# Fitting a nanobody to a YdgH/BhsA/McbA-like domain

A surface that mixes charged side chains, greasy ones and exposed backbone is awkward to bind. Covering it strips away water, so buried polar groups need new partners while the hydrophobic parts need a close fit. That was the problem for a nanobody facing a YdgH/BhsA/McbA-like domain-containing protein from Enterobacterales. All structures and binding changes here were computed, not measured in the lab.

Target: MIRAAGWITLLSLTSFSAFSSTEIKRSETEKYQHAGHISVSGEHSAEEAMLALHRKTDIAGADVFSVIRLTTSGDGNKWSANAVIYKTR

Starting nanobody: DVQLVESGGGLVQPGGSLRLSCAASESISRGYLMAWYRQGPGEQRELVAVITDGGSKTYADSVKGRFTISRDNAKNMVYLLMSNLRPEDTAVYYCNRILSTPWGQGTQVTVSS

This is the structural model for those sequences.
């Protein structure tokens, strides 16, 4: 029986590049207008923290971000990150 | 397609030291955060250490005080100096940019008497 239950787990692994923002090298930030700072915390992995930076950059209406710090949070197994966000002109 | 070549693994005694090296292309490593990961027998790959382009370093709790990540941007090299090694550090060690694929072959570290 290949009924409905099997197909449900397949959808959970579809990955999409839904972000309009881009991580840039620190050396490239002078080309852009500084637009603020963002931080994320409580993330389950370094990768999730980086994805959360993408989301916050998009929500802020900025175009690019440059990571300042990516570290574990105070609970040891959670990740936090800080970035500077920028806009194009 | 970018090449990541990890090396420097081997068999060491508990309490010993080992320095791993990662040769990564300039397009992967320069200007970006780089990380070391490890995967023990029957385990998922886990993050060990991260280094930013500016040299800021972060470590997993299990290795703090024992491991040091560093980089040489002129040579496009990333290093992991492992000290006071324990049997639980036995794993294949990989380097990569965060959120990047593909992975290199890794380098085996075995800590056993």

Residues are numbered sequentially along each chain, not by an antibody scheme. Mutations were made in the nanobody, each time on the best version so far, called the working design. The starting sequence had no reliable modelled pose on the target.

## G31→Y

Carrying G31→Y in CDR1, the nanobody was predicted to bind less well than the start. Tyrosine added a large ring in place of a flexible glycine, but neither version docked convincingly, so no contacts explained the loss.

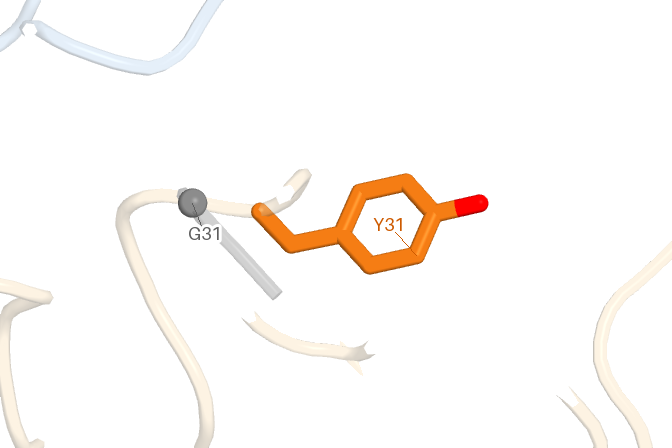
G31→Y, with the old binder laid onto the new pose, the old residue gray and the new orange; target residues, blue in these close-ups, are too distant to appear. Only one of the repeated predictions is pictured each time, with dashes for its possible hydrogen bonds; a bond that most other predictions lack is treated as absent in the text.

## L33→Y

The prediction for L33→Y, also in CDR1, was weaker binding. Trading leucine for a bulkier aromatic left the pose just as uncertain, and the leucine stayed.

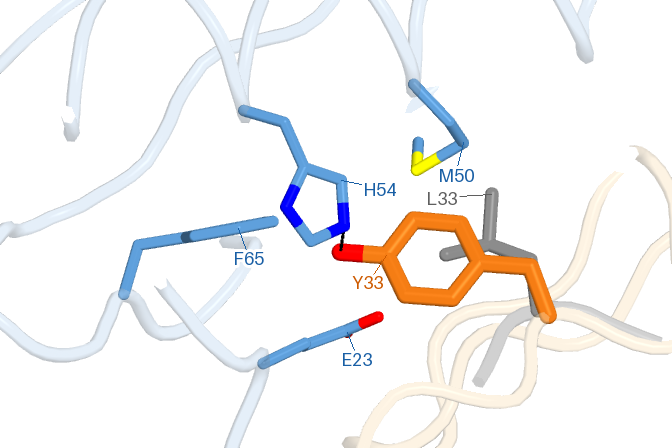
L33→Y near target E23, M50, H54 and F65, with the old binder overlaid.

## L33→F/L99→T

Pairing L33→F with L99→T in CDR3 hurt computed binding. Again there was no trustworthy pose. A second ring at position 33 had failed to help, although the smaller, more polar residue at 99 could equally have been responsible.

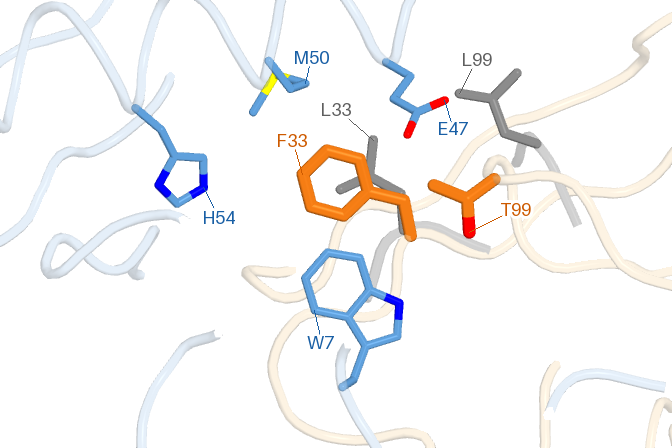
L33→F/L99→T near target W7, E47, M50 and H54, with the old binder overlaid.

## R30→I

R30→I in CDR1 was predicted to be beneficial and became the working design. The nanobody now took a definite pose, yet I30 made no lasting contact with the target. Removing a positive charge or changing the loop's preferred shape may have helped indirectly.

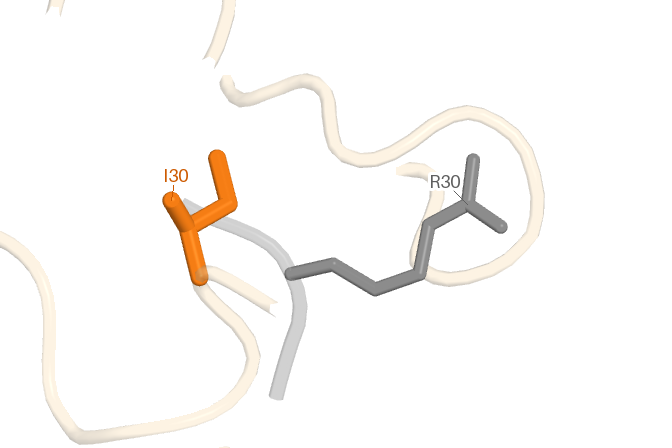
R30→I, with no target residue close enough to draw.

## R97→K/I98→V

The R97→K/I98→V variant appeared in the model to bind far more weakly than the working design. In CDR3, R97 had formed a salt bridge with target E23, and I98 had rested against the target's helical A46, E47 and M50. With both side chains shortened, the pose was no longer dependable.

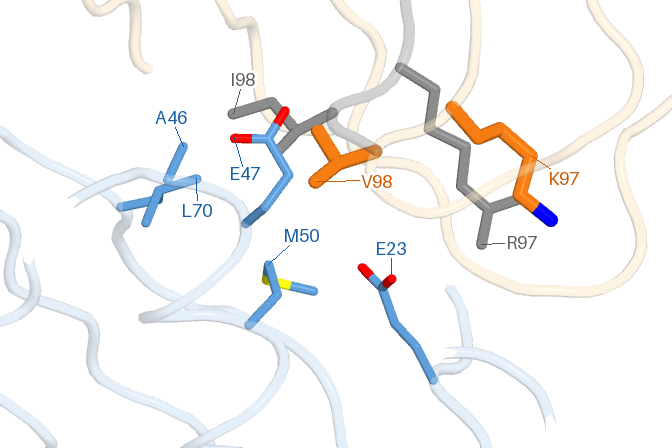
R97→K/I98→V with target E23, A46, E47, M50 and L70.

## R97→K

On its own, R97→K came out behind the working design in predicted binding. Lysine kept the charge but only grazed target E23, perhaps for lack of arginine's reach and broad guanidinium group. The milder loss suggested that trimming I98 had added to the previous design's trouble.

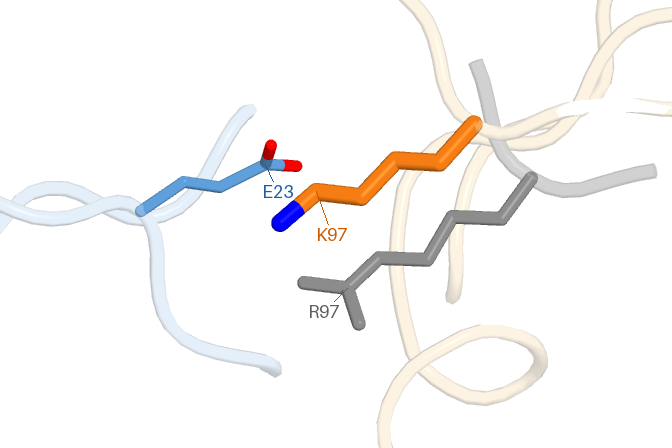
R97→K beside target E23.

## T52→M/D53→W

With T52→M/D53→W in CDR2, modelled binding was severely impaired. T52 had lain against target R69, while D53 had touched K25 and hydrogen-bonded to the backbone of R26. The larger pair had no credible pose, possibly because the loop had too little room for them.

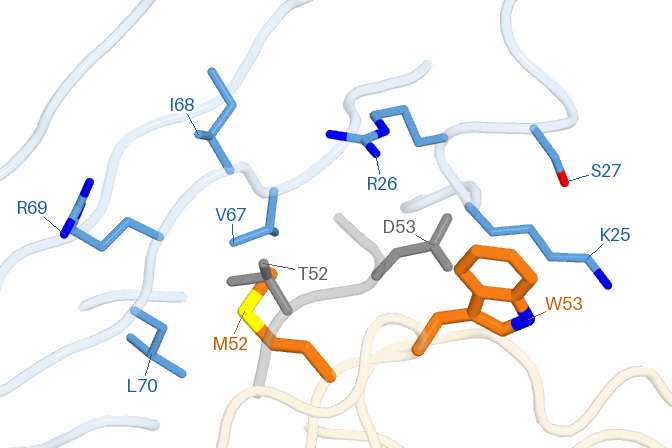
T52→M/D53→W with target K25, R26, S27 and V67 through L70.

## L33→T/K57→I

L33→T/K57→I was expected to strengthen binding greatly, and both mutations were carried forward. L33 had contacted target V67 and L70. Threonine gave up that packing, kept the backbone hydrogen bond to target E23 and added a second bond to it.

Meanwhile, nanobody T52 gained contact with target V67 and L70 and a hydrogen bond to the I68 backbone, as though a smaller residue 33 let CDR2 settle against the strand. Position 57 in CDR2 had no persistent contact before or after, but its share of the gain could not be separated.

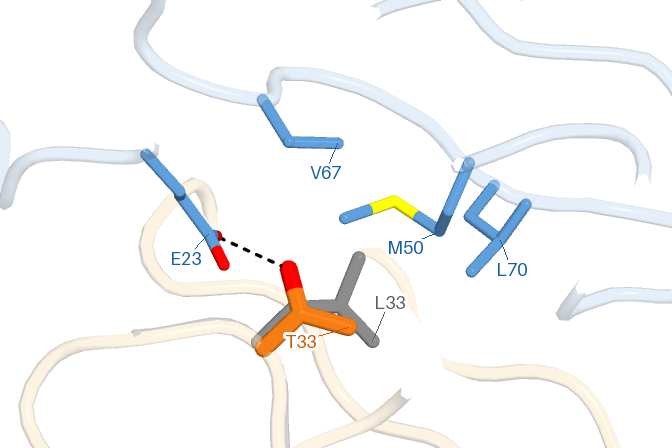
L33→T with target E23, M50, V67 and L70.

## V50→A/T52→P

The CDR2 pair V50→A/T52→P badly hurt predicted binding. V50 had met target L70 and W79, and T52 had just made its new strand contacts. Alanine offers less hydrophobic surface, while proline restricts the backbone and cannot donate a hydrogen bond. Either might explain why the pose became unreliable.

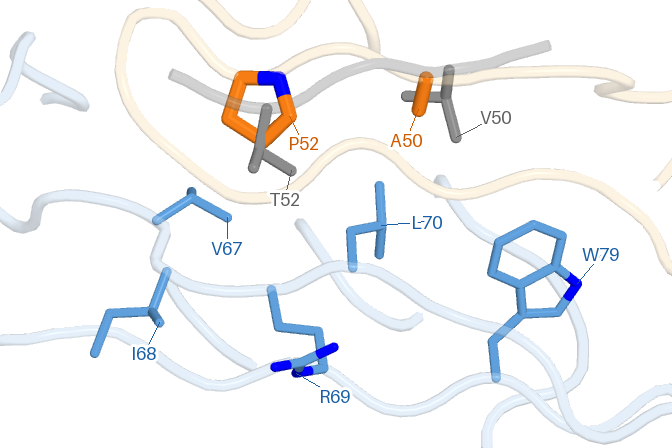
V50→A/T52→P with target V67 through L70 and W79.

## V50→L

The computed verdict on V50→L was detrimental. Leucine still reached target L70 and W79, and nanobody T33 picked up target M50. However, nanobody S56 lost its hydrogen bond to the L70 backbone, and I98 lost target A46. The extra carbon may have nudged neighboring contacts apart.

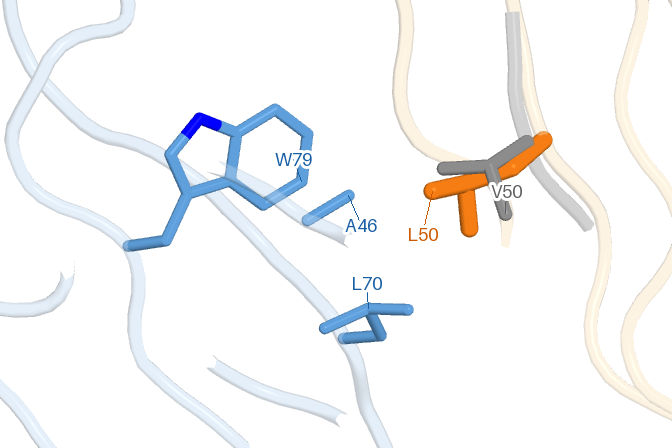
V50→L with target A46, L70 and W79.

## L99→Q

L99→Q seemed, by prediction, to bind less strongly than the working design. Glutamine touched the same target residues, E47, M50 and L51, and nanobody R97 even regained its salt bridge to E23. A polar amide was probably a poorer match than leucine for the methionine and leucine on this helix.

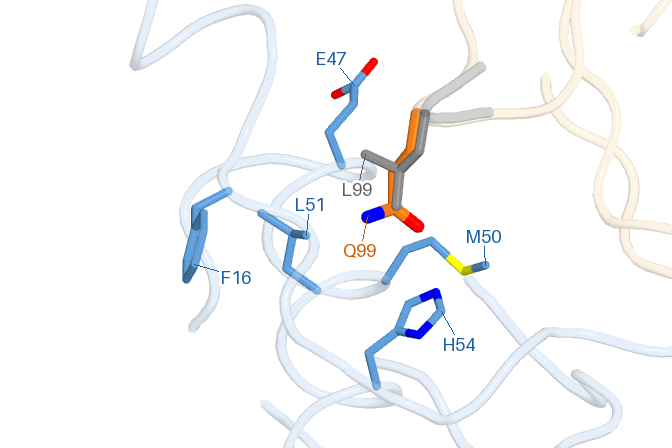
L99→Q with target F16, E47, M50, L51 and H54.

## Y32→L/T58→S

Y32→L/T58→S came out about level in modelled binding and was not kept. In CDR1, leucine covered target E23, I24 and K25 as tyrosine had. In CDR2, serine lost threonine's packing and hydrogen bond with target T71, but held the L70 backbone bond and the W79 contact, which apparently sufficed.

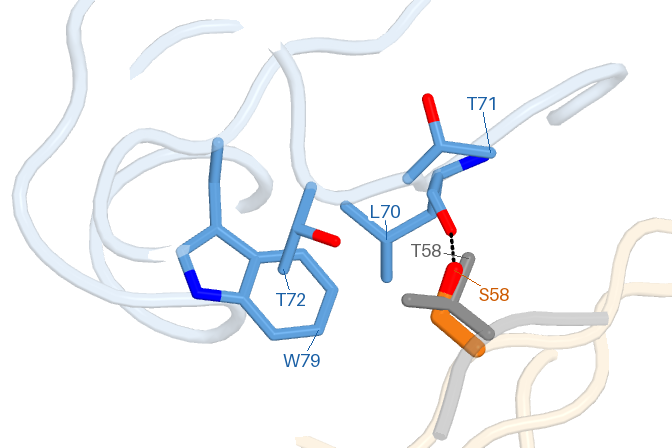
T58→S with target L70, T71, T72 and W79.

## T33→W

Carrying T33→W, the nanobody was predicted to bind much worse. Tryptophan reached target M50, L53 and L70 and still hydrogen-bonded to E23, but the backbone bond to E23 vanished and the pose moved. Nanobody S29 lost its bond to target K25, and Y32 left E23 and I24, while D61 gained target G74. The ring likely fitted only by displacing CDR1.

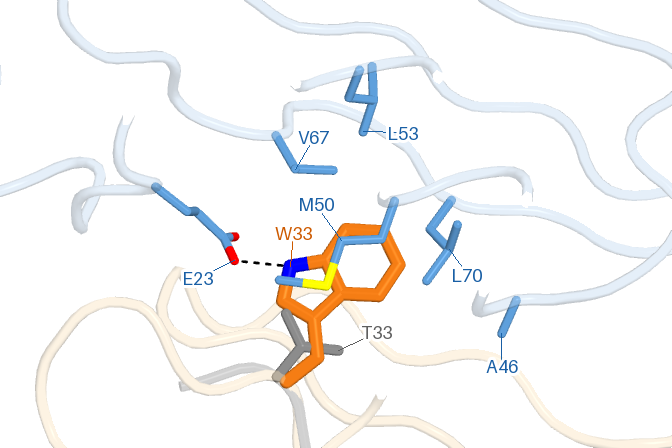
T33→W with target E23, A46, M50, L53, V67 and L70, and the old binder overlaid.

## D53→N

D53→N was expected to leave binding essentially unchanged, so aspartate stayed. Asparagine preserved the contacts with target K25 and R26, touched V67, and added hydrogen bonds to S66 and the I24 backbone. Nanobody T52 gained packing too, but S29 and S56 lost their bonds to target K25 and L70. Gains and losses may simply have cancelled.

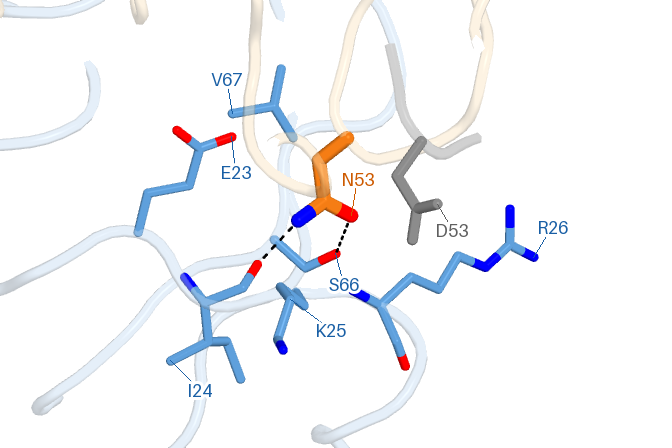
D53→N with target E23 through R26, S66 and V67.

## S56→N/T58→N

Two CDR2 asparagines, S56→N/T58→N, reduced computed binding. N56 kept serine's contacts with target R69 and the L70 backbone. N58 kept T71 and W79 but lost its own bond to that backbone, and nanobody T52 let go of target V67, I68 and L70. The longer amides may have lifted the loop off the strand.

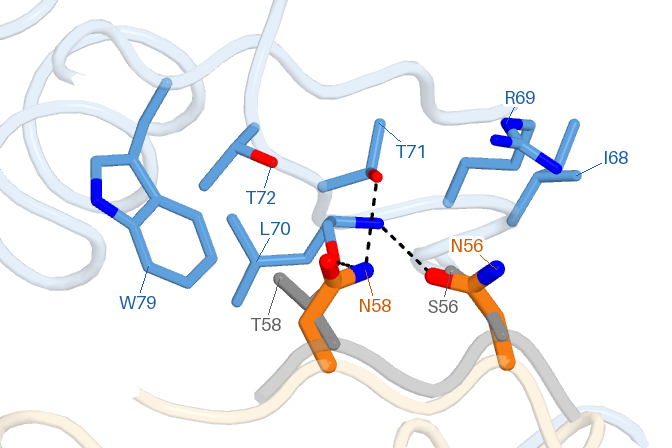
S56→N/T58→N with target I68 through T72 and W79.

## T33→V/T58→S

T33→V/T58→S was scored as inconsequential for predicted binding and was set aside. Valine kept the backbone bond to target E23 and replaced the other hydrogen bond with packing against E23, M50 and V67. S58 again gave up target T71. Since valine and threonine are nearly the same shape, compactness at 33 seemed to matter more than the hydroxyl.

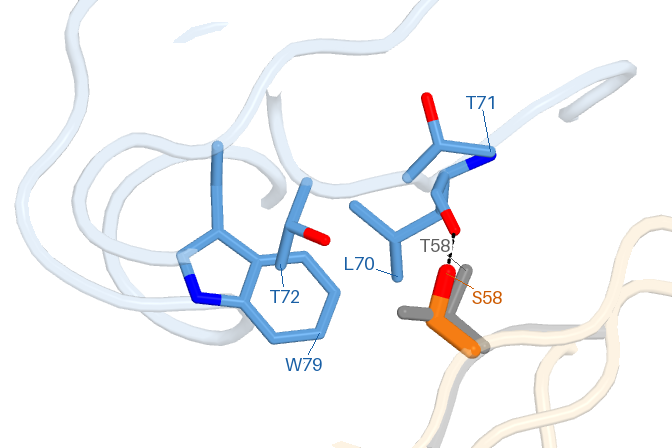
T58→S with target L70, T71, T72 and W79.

## D53→S

In the model, D53→S bound more strongly and became the working design. Serine left target K25 and R26 and hydrogen-bonded instead to E23 and the V67 backbone. Nanobody T52 gained target R69, though S56 lost its L70 bond. Asparagine had removed the charge without benefit, so the short reach of serine's hydroxyl was the likelier advantage.

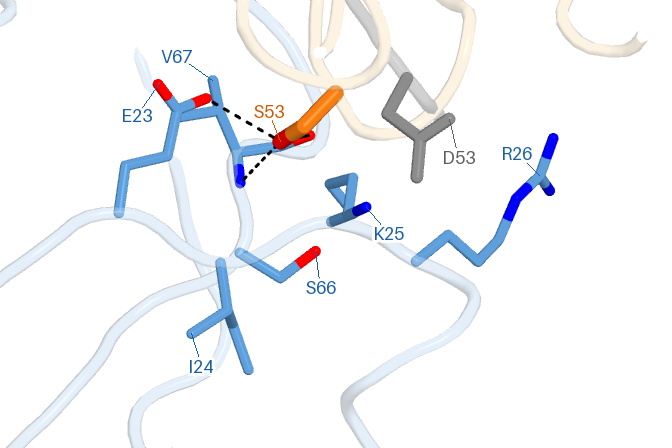
D53→S with target E23 through R26, S66 and V67.

## G31→D/S53→I

G31→D/S53→I fell behind the working design in predicted binding. D31 made fuller contact with target K25 than glycine had, but nanobody S29 lost its bond to that lysine. I53 packed against target E23 and R26 and bonded to R26 through its backbone, giving up both of serine's hydrogen bonds. Either mutation could have caused the decline.

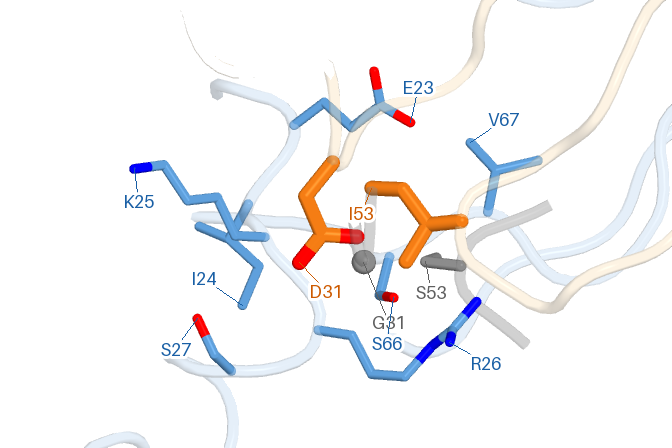
G31→D/S53→I with target E23 through S27, S66 and V67.

## G55→P/L99→F

With G55→P/L99→F, computed binding was impaired. P55 in CDR2 only brushed target I68, where glycine had made no regular contact. F99 kept target L51 but traded E47 and M50 for F19. The pose changed, restoring nanobody S56's bond to target L70 but costing S53 both hydrogen bonds. A stiffer loop, a bulkier ring or both may have been responsible.

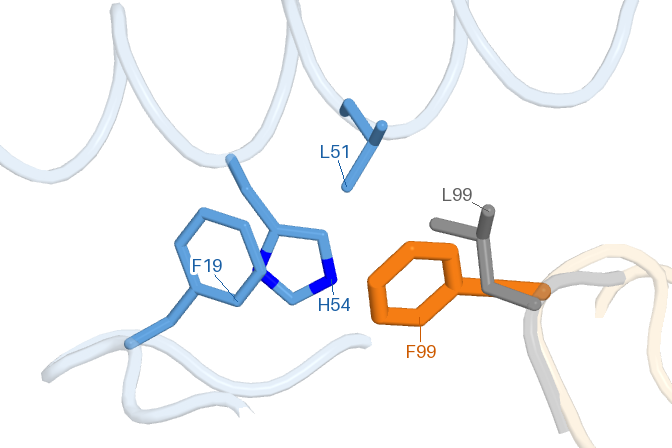
L99→F with target F19, L51 and H54, and the old binder overlaid.

## The resulting nanobody

The best design overall carried R30→I/L33→T/D53→S/K57→I. It had a confidently modelled interface and was predicted to bind far better than the start.

Final nanobody: DVQLVESGGGLVQPGGSLRLSCAASESISIGYTMAWYRQGPGEQRELVAVITSGGSITYADSVKGRFTISRDNAKNMVYLLMSNLRPEDTAVYYCNRILSTPWGQGTQVTVSS

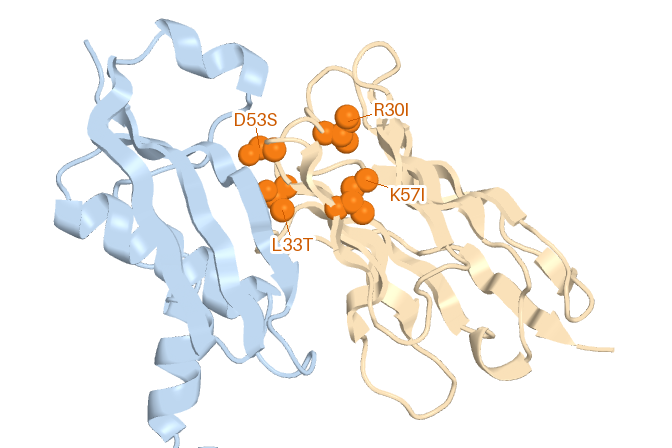
The final complex, with the target pale blue, the nanobody pale orange and the mutated side chains as orange spheres.

## What this target wants

The predictions favored a CDR2 lying close along the target's V67–T71 strand, with small residues bonding to its backbone. That meant threonine at 52, serine at 53 and glycine at 54, with serine at 56 against target R69 and threonine or serine at 58.

In CDR1, they favored a compact threonine or valine at 33 facing target E23, tyrosine or leucine at 32 over the E23–K25 loop, and S29 bonded to K25. Isoleucines at 30 and 57 belonged to the best design without steady target contacts. Arginine was preferred to lysine at 97, although its salt bridge was absent from the final model.

Medium-sized aliphatic side chains suited the hydrophobic patches: nanobody V50 and framework L47 on target W79, and I98 and L99 on the helix around target M50, where framework Y37 also bonded to target E47. The models argued against aromatics at 33, leucine at 50 and glutamine at 99. Bulky residues and prolines in CDR2 also fared poorly, though they were only tried in pairs of mutations.